The target is an HTH tetR-type domain-containing protein: MQTNKSTPRKDRTKMHFQQALIALTKEKGFHSVSVKDIVQYAKYNRSTFYIHYRDKFELAEDLLCTNFTLLEESFEKPYKLKREFNTDLLKQGSFHIISSIYNNREFYDLLNYVDTIPKLHTRFPQIILKMYQEKFEFKTINDLPVNMDYFKRYTAYGFFGLLAHWIHTGFQTPQEELIKEVIMLAQTHMASVKYIGKQ

The starting design is a minibinder of 82 residues: MTKEEVIALLQELIDDPDRRLTEEELQQMSEYFLRKAAEEDPDGGFAFFFIDGLLHQAFVNQGNPSLRRFLLIFVLNFVRDN

Modelled complex:
Amino acid sequence: MQTNKSTPRKDRTKMHFQQALIALTKEKGFHSVSVKDIVQYAKYNRSTFYIHYRDKFELAEDLLCTNFTLLEESFEKPYKLKREFNTDLLKQGSFHIISSIYNNREFYDLLNYVDTIPKLHTRFPQIILKMYQEKFEFKTINDLPVNMDYFKRYTAYGFFGLLAHWIHTGFQTPQEELIKEVIMLAQTHMASVKYIGKQ
Amino acid sequence: MTKEEVIALLQELIDDPDRRLTEEELQQMSEYFLRKAAEEDPDGGFAFFFIDGLLHQAFVNQGNPSLRRFLLIFVLNFVRDN
Repeated sequence: MQTNKSTPRKDRTKMHFQQALIALTKEKGFHSVSVKDIVQYAKYNRSTFYIHYRDKFELAEDLLCTNFTLLEESFEKPYKLKREFNTDLLKQGSFHIISSIYNNREFYDLLNYVDTIPKLHTRFPQIILKMYQEKFEFKTINDLPVNMDYFKRYTAYGFFGLLAHWIHTGFQTPQEELIKEVIMLAQTHMASVKYIGKQ
Repeated sequence: MTKEEVIALLQELIDDPDRRLTEEELQQMSEYFLRKAAEEDPDGGFAFFFIDGLLHQAFVNQGNPSLRRFLLIFVLNFVRDN
């Protein structure tokens, strides 16, 4: 008989260490956080920490990868592989990325901190651009012959700017209002989106 | 300016909200970012142009301490990582 019981326990333990790292980073800065601090906050012993991670830097990398994997998945989730989707049909369910960011807002709030998780400020905009460059194709309104590399960069950094502003202001705009505005902005310059997946 | 000098200036501006970023300092840091952009491939170069834009917005928005701080934090952490 096969079971996955140890996988849920490992995931929960890692989650507790990640939550501890987030809280401690906000409290005293990433470089001042020790493994002792992390295990005390998460209510584990030090040996349990070292089963999962060599040091806080590996934990920080896992925290980034975990959240950015969720972000990528949320970006892709509304779309079917190689299926063209008319932007006139965009709706609240088309933007899982916004709910993903909100649901993980304790993590994304780290963008507001000076001594924070290494690589966070570099990789957040990069992952958004990467999704546009690698996972999607677009058509312009009236088939205007825009250079698609410029189109993707323009669109990706524009969207990043809206997300960064939302995070900076403490998520004050309700998700449904933000999604409504993003839909209207997309409709001003995109006729369709096609999810092309990996490659 | 050197990478270390850029980091030090950005940290000083973050630590003291009343410390004004001068136009001369903006130009010196912008020269650093534009030099880095010229050294990179197109994707890396574009990122440095974008960061230079955030720096200019921090300068223009010095009257808004919260926005200025957020933009400077973003620029500082990008420089540290790259």

The site on the target includes a stretch from Leu111 to Leu129, partly helical and partly loop, and the helical residues Arg153, Tyr157, Phe160, Ala164, His165 and His168. All structures and binding effects described here are predictions, not experimental measurements. Each variant is compared with the parent, meaning the best design up to that point.

## Variant 1: F70H

Histidine replaces Phe70 in binder helix 4. The starting design has no reliable placement on the target, so the old ring has no assignable contacts. The variant ranks about the same and is not kept. His70 is modelled hydrogen bonding to target Asn112 and the backbone of His168, but this brings no evident advantage.

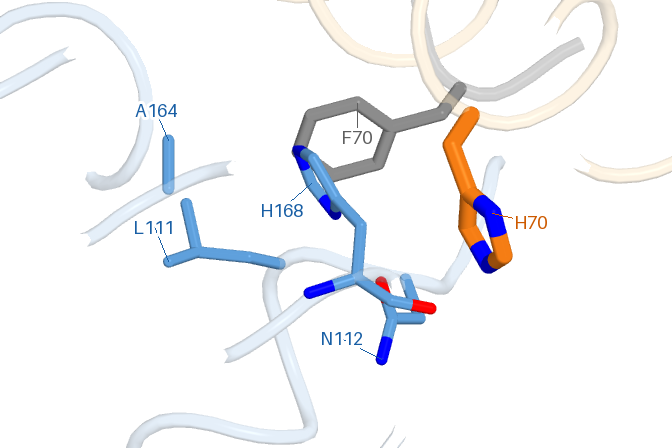
F70H near target Leu111, Asn112, Ala164 and His168, with the old side chain gray, the new one orange and target residues blue. In every panel, a dashed line is a polar contact in that particular model; the description keeps to bonds found in a majority of the models.

## Variant 2: F74L

Phe74 in binder helix 4, likewise without defined contacts, becomes the smaller leucine. Computed binding is essentially unchanged, and the parent stays. Leu74 rests against target Leu111 and His121, a plausible nonpolar contact that is apparently too little to improve the design.

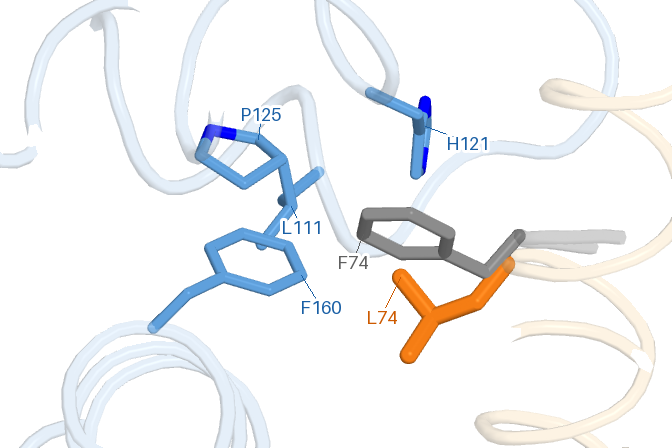
F74L beside target Leu111, His121, Pro125 and Phe160.

## Variant 3: R80K

Lysine replaces Arg80, keeping the positive charge late in helix 4 of the still unplaced parent. The ranking holds level, so arginine remains. The variant has no dependable placement either, leaving no contacts to interpret.

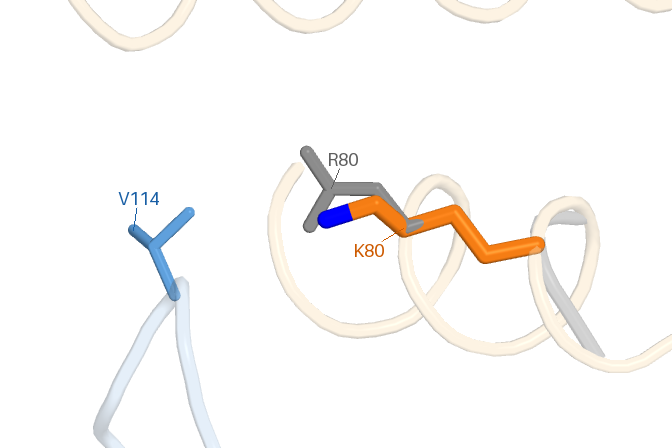
R80K near target Val114.

## Variant 4: Q57K

Gln57 in binder helix 3, with no assignable partner, becomes a positively charged lysine. This variant ranks better and becomes the parent. Lys57 makes no consistent contact with the target, so direct interactions do not explain the gain.

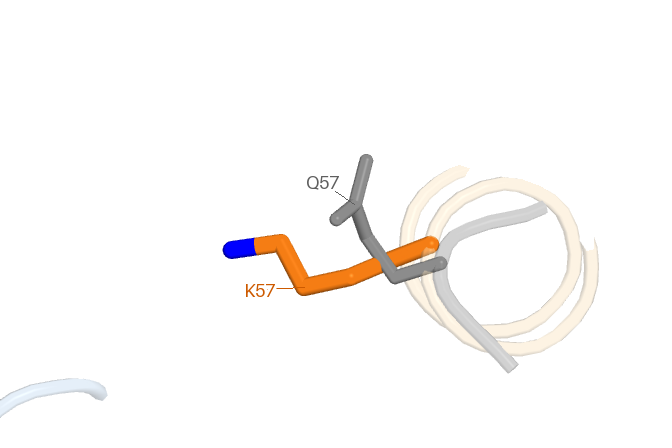
Q57K, with no target residue close enough to be drawn.

## Variant 5: F46W

In the new parent, Phe46 of helix 3 lies against target Arg153 and Tyr157. Replacing it with tryptophan leaves computed binding about where it was. Trp46 meets Arg153 but no longer Tyr157, suggesting that a larger ring adds nothing useful here. The parent keeps Phe46.

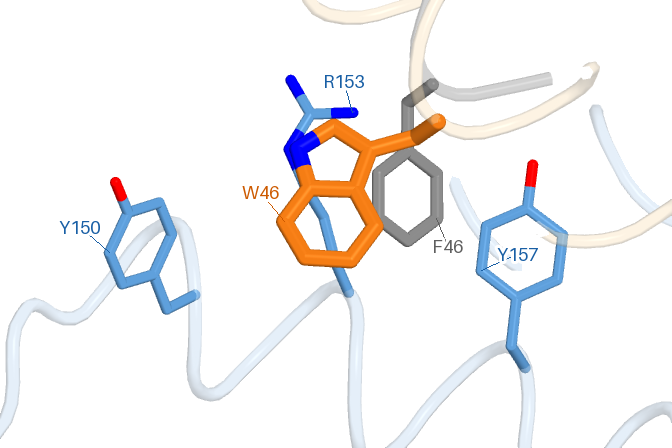
F46W with target Tyr150, Arg153 and Tyr157.

## Variant 6: A47L, F50V, L67W

In binder helix 3, Ala47, which grazes target Tyr157, becomes leucine, and Phe50, which contacts Tyr157 and Phe160, becomes valine. In helix 4, tryptophan replaces Leu67, which only brushes target His168. Computed binding goes up, and all three replacements carry forward.

Leu47 reaches target Pro125 and Gln126, Val50 retains the aromatic partners of Phe50, and Trp67 lies against target His165 and His168. Binder Phe46 also shifts from target Tyr157 to Leu129. The larger side chains at 47 and 67 may cover surface their predecessors could not reach, but no single replacement can be credited.

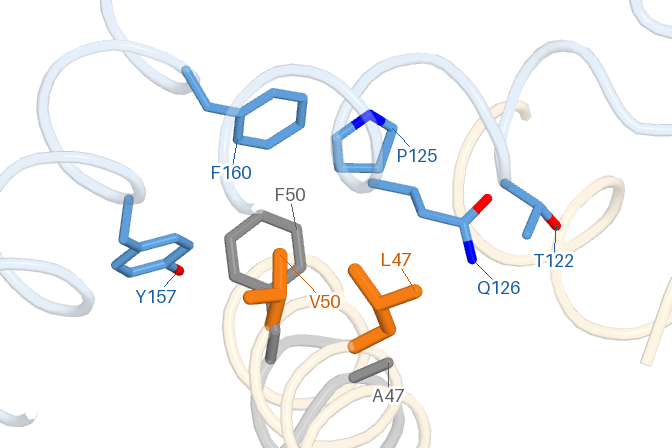
F50V and A47L among target Pro125, Gln126, Tyr157 and Phe160.

## Variant 7: F78S

Phe78 in binder helix 4 sits against target Thr122 and is changed to serine. The variant ranks worse and is dropped. Ser78 only skims target His121 and Thr122. Binder Leu47 loses Pro125 and Gln126, although binder Ile73 gains His121. A small polar side chain probably cannot supply the ring's packing, and the interface seems to shift in response.

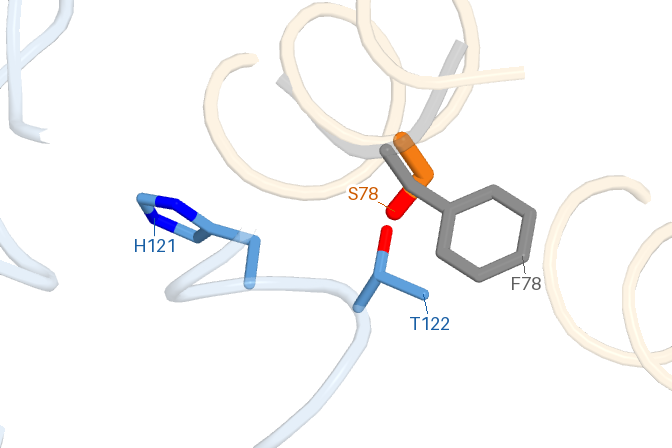
F78S next to target His121 and Thr122.

## Variant 8: F74A

Binder Phe74 now nestles among target Leu111, His121, Phe124, Pro125 and Phe160. With alanine in its place, computed binding goes down sharply, and the parent stands. Ala74 keeps just a faint contact with His121. In helix 3, binder Phe46 and Leu47 pick up target Tyr157, while Phe46 loses Leu129. Removing the ring likely leaves a largely hydrophobic pocket empty.

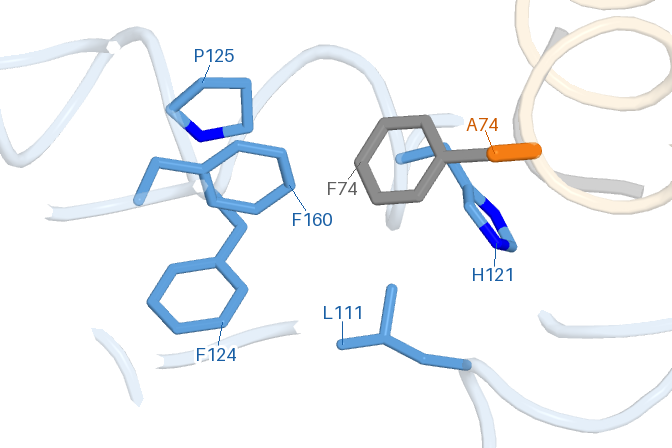
F74A among target Leu111, His121, Phe124, Pro125 and Phe160.

## Variant 9: I73R

Arginine replaces Ile73 of binder helix 4, which lies along target Asn112, Tyr113 and Val114. The result ranks far worse and is set aside. The binder no longer has a reliable placement, perhaps because a long, charged side chain fits poorly where a compact hydrophobic one meets the target loop.

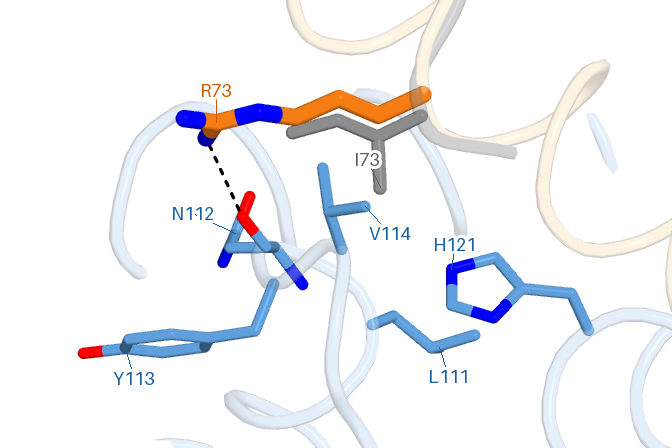
I73R beside target Asn112, Tyr113 and Val114.

## Variant 10: F46E

Binder Phe46, currently touching target Leu129 and Arg153, becomes glutamate. Computed binding goes up, making this the parent. Glu46 keeps those neighbours, forms a salt bridge with Arg153 and hydrogen bonds to target Gln133 and Tyr157. Binder Asp43 gives up its own salt bridge to Arg153. Since tryptophan made no difference at 46, complementary charge and hydrogen bonding seem more useful here than aromatic bulk.

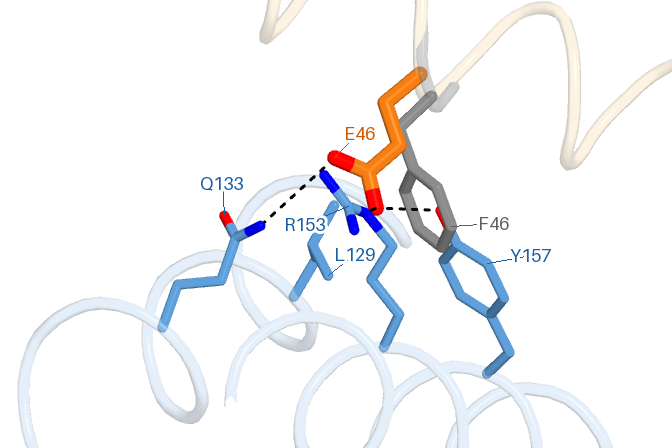
F46E with target Leu129, Gln133, Arg153 and Tyr157.

## Variant 11: L47I, I73D, F78W

Binder Leu47, against target Pro125 and Gln126, becomes isoleucine. Ile73, against target Asn112 and Val114, becomes aspartate, and Phe78, against target Thr122, becomes tryptophan. Together they rank far worse, and none is kept. No trustworthy bound arrangement emerges. Charge at 73 is a suspect given I73R, though altered branching at 47 or extra bulk at 78 could contribute.

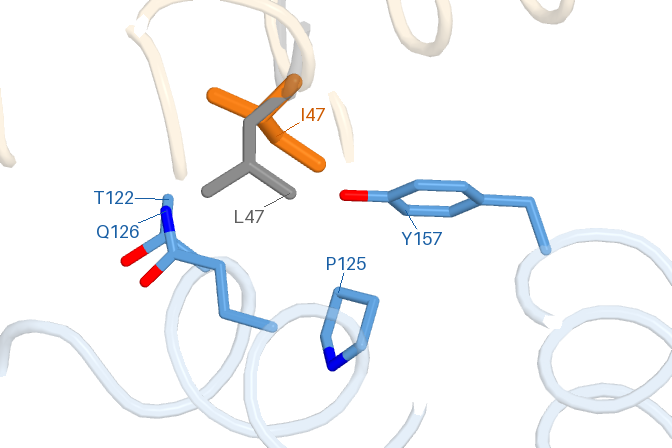
L47I near target Thr122, Pro125, Gln126 and Tyr157.

## Variant 12: D43Y, R69I, F70L

Tyrosine replaces binder Asp43, a loop residue now without a steady partner. In helix 4, isoleucine replaces Arg69, which grazes target Val114, and leucine replaces Phe70, which contacts target Leu111, Asn112, Ala164 and His168. Computed binding drops steeply, so the parent is retained. The variant cannot be placed with confidence. Loss of the well-surrounded Phe70 ring is a plausible cause, but it is not isolated here.

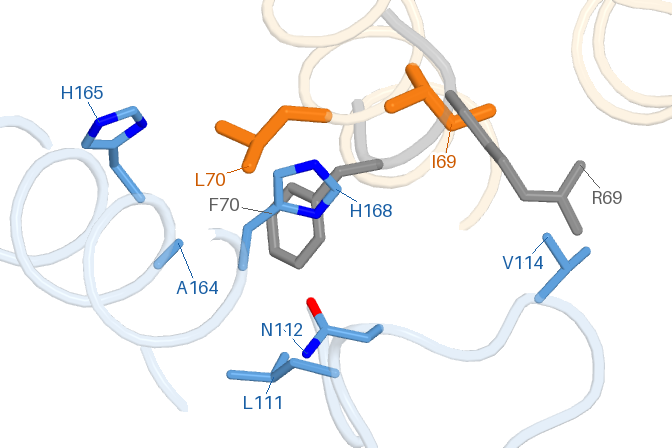
F70L and R69I near target Leu111, Asn112, Val114, Ala164 and His168.

## Variant 13: F74N

Asparagine takes the place of binder Phe74, which contacts target Leu111, His121, Pro125 and Phe160. The variant ranks far worse and is discarded. Its position on the target is uncertain. A short polar amide would probably underfill the pocket and shed water without finding good hydrogen-bond partners.

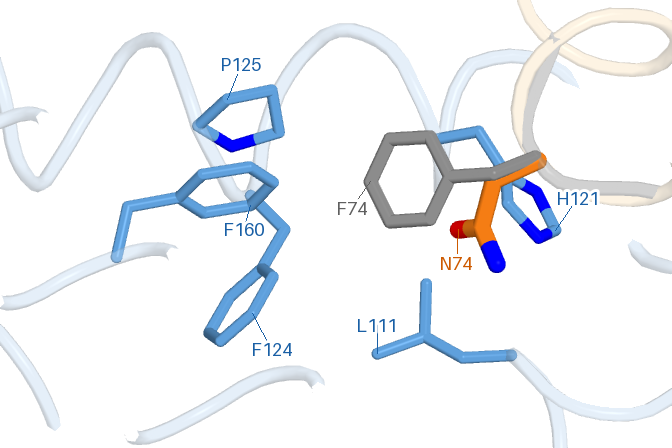
F74N laid onto the parent's pose, among target Leu111, His121, Phe124, Pro125 and Phe160.

## Variant 14: V50I, R69E, N77Q

Binder Val50, next to target Tyr157, becomes isoleucine, and Arg69, lightly touching target Val114, becomes glutamate. Glutamine replaces Asn77 of helix 4, which hydrogen bonds to the Val114 backbone and leans on target His121. Computed binding goes far down, and nothing carries forward. No reliable complex is predicted. The longer amide at 77 might miss its backbone partner, but the charge reversal or added bulk at 50 could also be responsible.

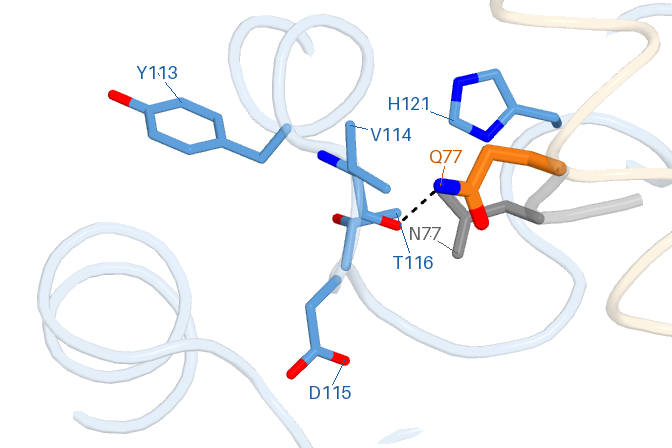
N77Q beside target Tyr113, Val114, Asp115, Thr116 and His121.

## Variant 15: I73D

Binder Ile73, in contact with target Asn112 and Val114, is changed to aspartate on its own. This ranks far worse, leaving the parent in place. The binder again lacks a settled placement, so this replacement alone could account for variant 11. With both charges faring badly, position 73 appears to need a nonpolar side chain.

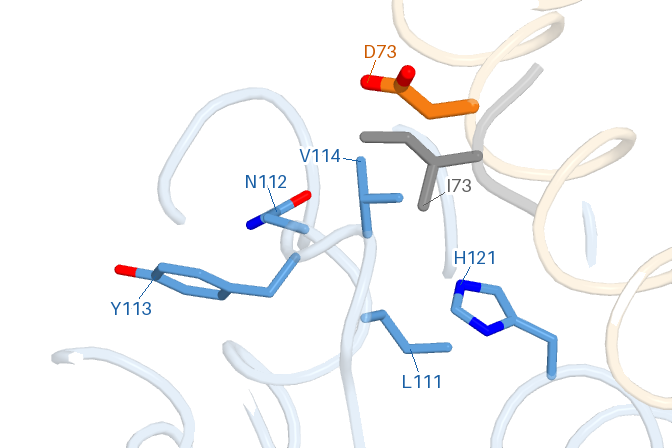
I73D alongside target Asn112, Tyr113 and Val114.

## Variant 16: Q11M

Gln11 in binder helix 1 makes only glancing contact with target Val114 and is replaced by methionine. The variant ranks better and takes over as parent. Met11 settles against Val114, and binder Asp81 gains a hydrogen bond to target Thr122. A flexible nonpolar side chain likely suits the valine better than an amide does.

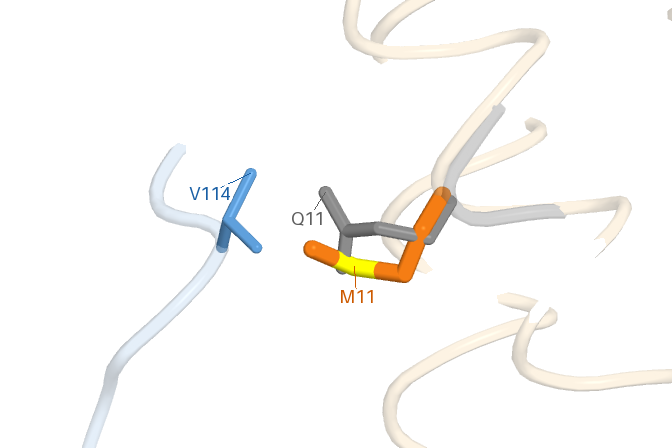
Q11M next to target Val114.

## Variant 17: F74S

Serine replaces binder Phe74, still surrounded by target Leu111, His121, Pro125 and Phe160. Computed binding goes down by a wide margin, and phenylalanine stays. Ser74 scarcely reaches His121. Binder Leu47 loses Pro125, binder Leu54 loses Phe160, and binder Asn77 loses its hydrogen bond to the target Tyr113 backbone. The ring seems both to fill the pocket and to keep other contacts aligned.

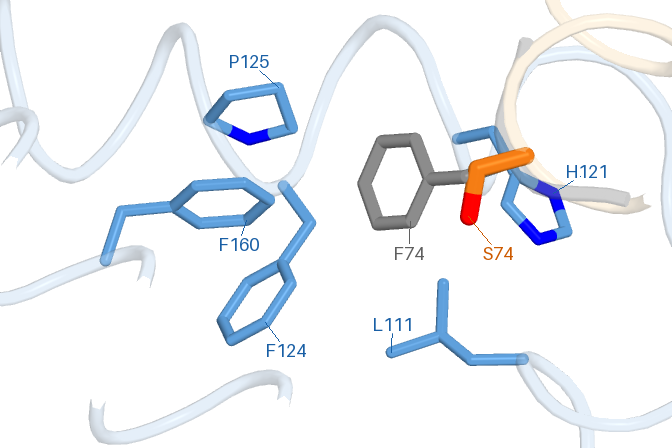
F74S among target Leu111, His121, Phe124, Pro125 and Phe160.

## Variant 18: L47S, A58V, D81E

In binder helix 3, serine replaces Leu47, which meets target Pro125 and Gln126, and valine replaces Ala58, which has no lasting target contact. In helix 4, glutamate replaces Asp81, which hydrogen bonds to target Thr122 and the Lys119 backbone. The combination ranks far worse and is not adopted. Its bound position is unresolved. Lost packing at 47 or disturbed hydrogen bonds at 81 could explain this, but the three effects cannot be separated.

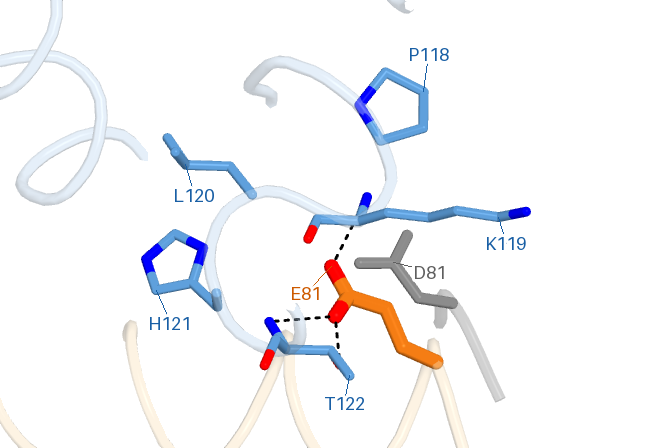
D81E near target Pro118, Lys119, Leu120, His121 and Thr122.

## The final design

The best design is variant 16: MTKEEVIALLMELIDDPDRRLTEEELQQMSEYFLRKAAEEDPDGGELFFVIDGLLHKAFVNQGNPSWRRFLLIFVLNFVRDN

It carries Q11M, F46E, A47L, F50V, Q57K and L67W, ranks far better than the start, and has a confidently predicted interface.

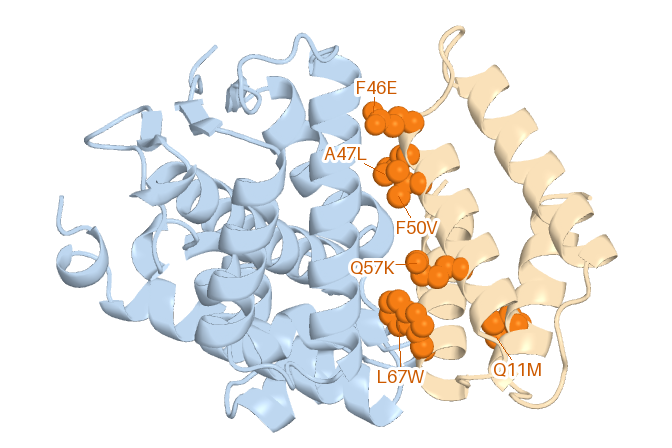
The whole final complex, with the target pale blue, the binder pale orange and side chains that differ from the start as orange spheres.

## What this target wants from a binder

The predictions favor a hydrophobic core on binder helix 4. Single replacements support a large nonpolar ring at 74, facing target Leu111, His121, Pro125 and Phe160, a nonpolar side chain at 73 beside target Val114, and bulk at 78 against target Thr122. Binder Phe70 and Trp67 extend this face toward target His168, while Leu47, Val50 and Leu54 of helix 3 cover target Pro125, Tyr157 and Phe160. Their individual contributions are less certain.

Around that core, the models favor an acidic residue at 46 for target Arg153, methionine at 11 for target Val114, and lysine at 57, for reasons the contacts do not reveal. Binder Asn77, Arg80 and Asp81 hydrogen bond to the target's loop backbone, and Asp81 and Asn82 to target Thr122, so these polar groups look worth preserving.

The clearest things to avoid are small side chains at 74, whether polar or not, either charge at 73, and serine at 78. Each lowers predicted binding on its own.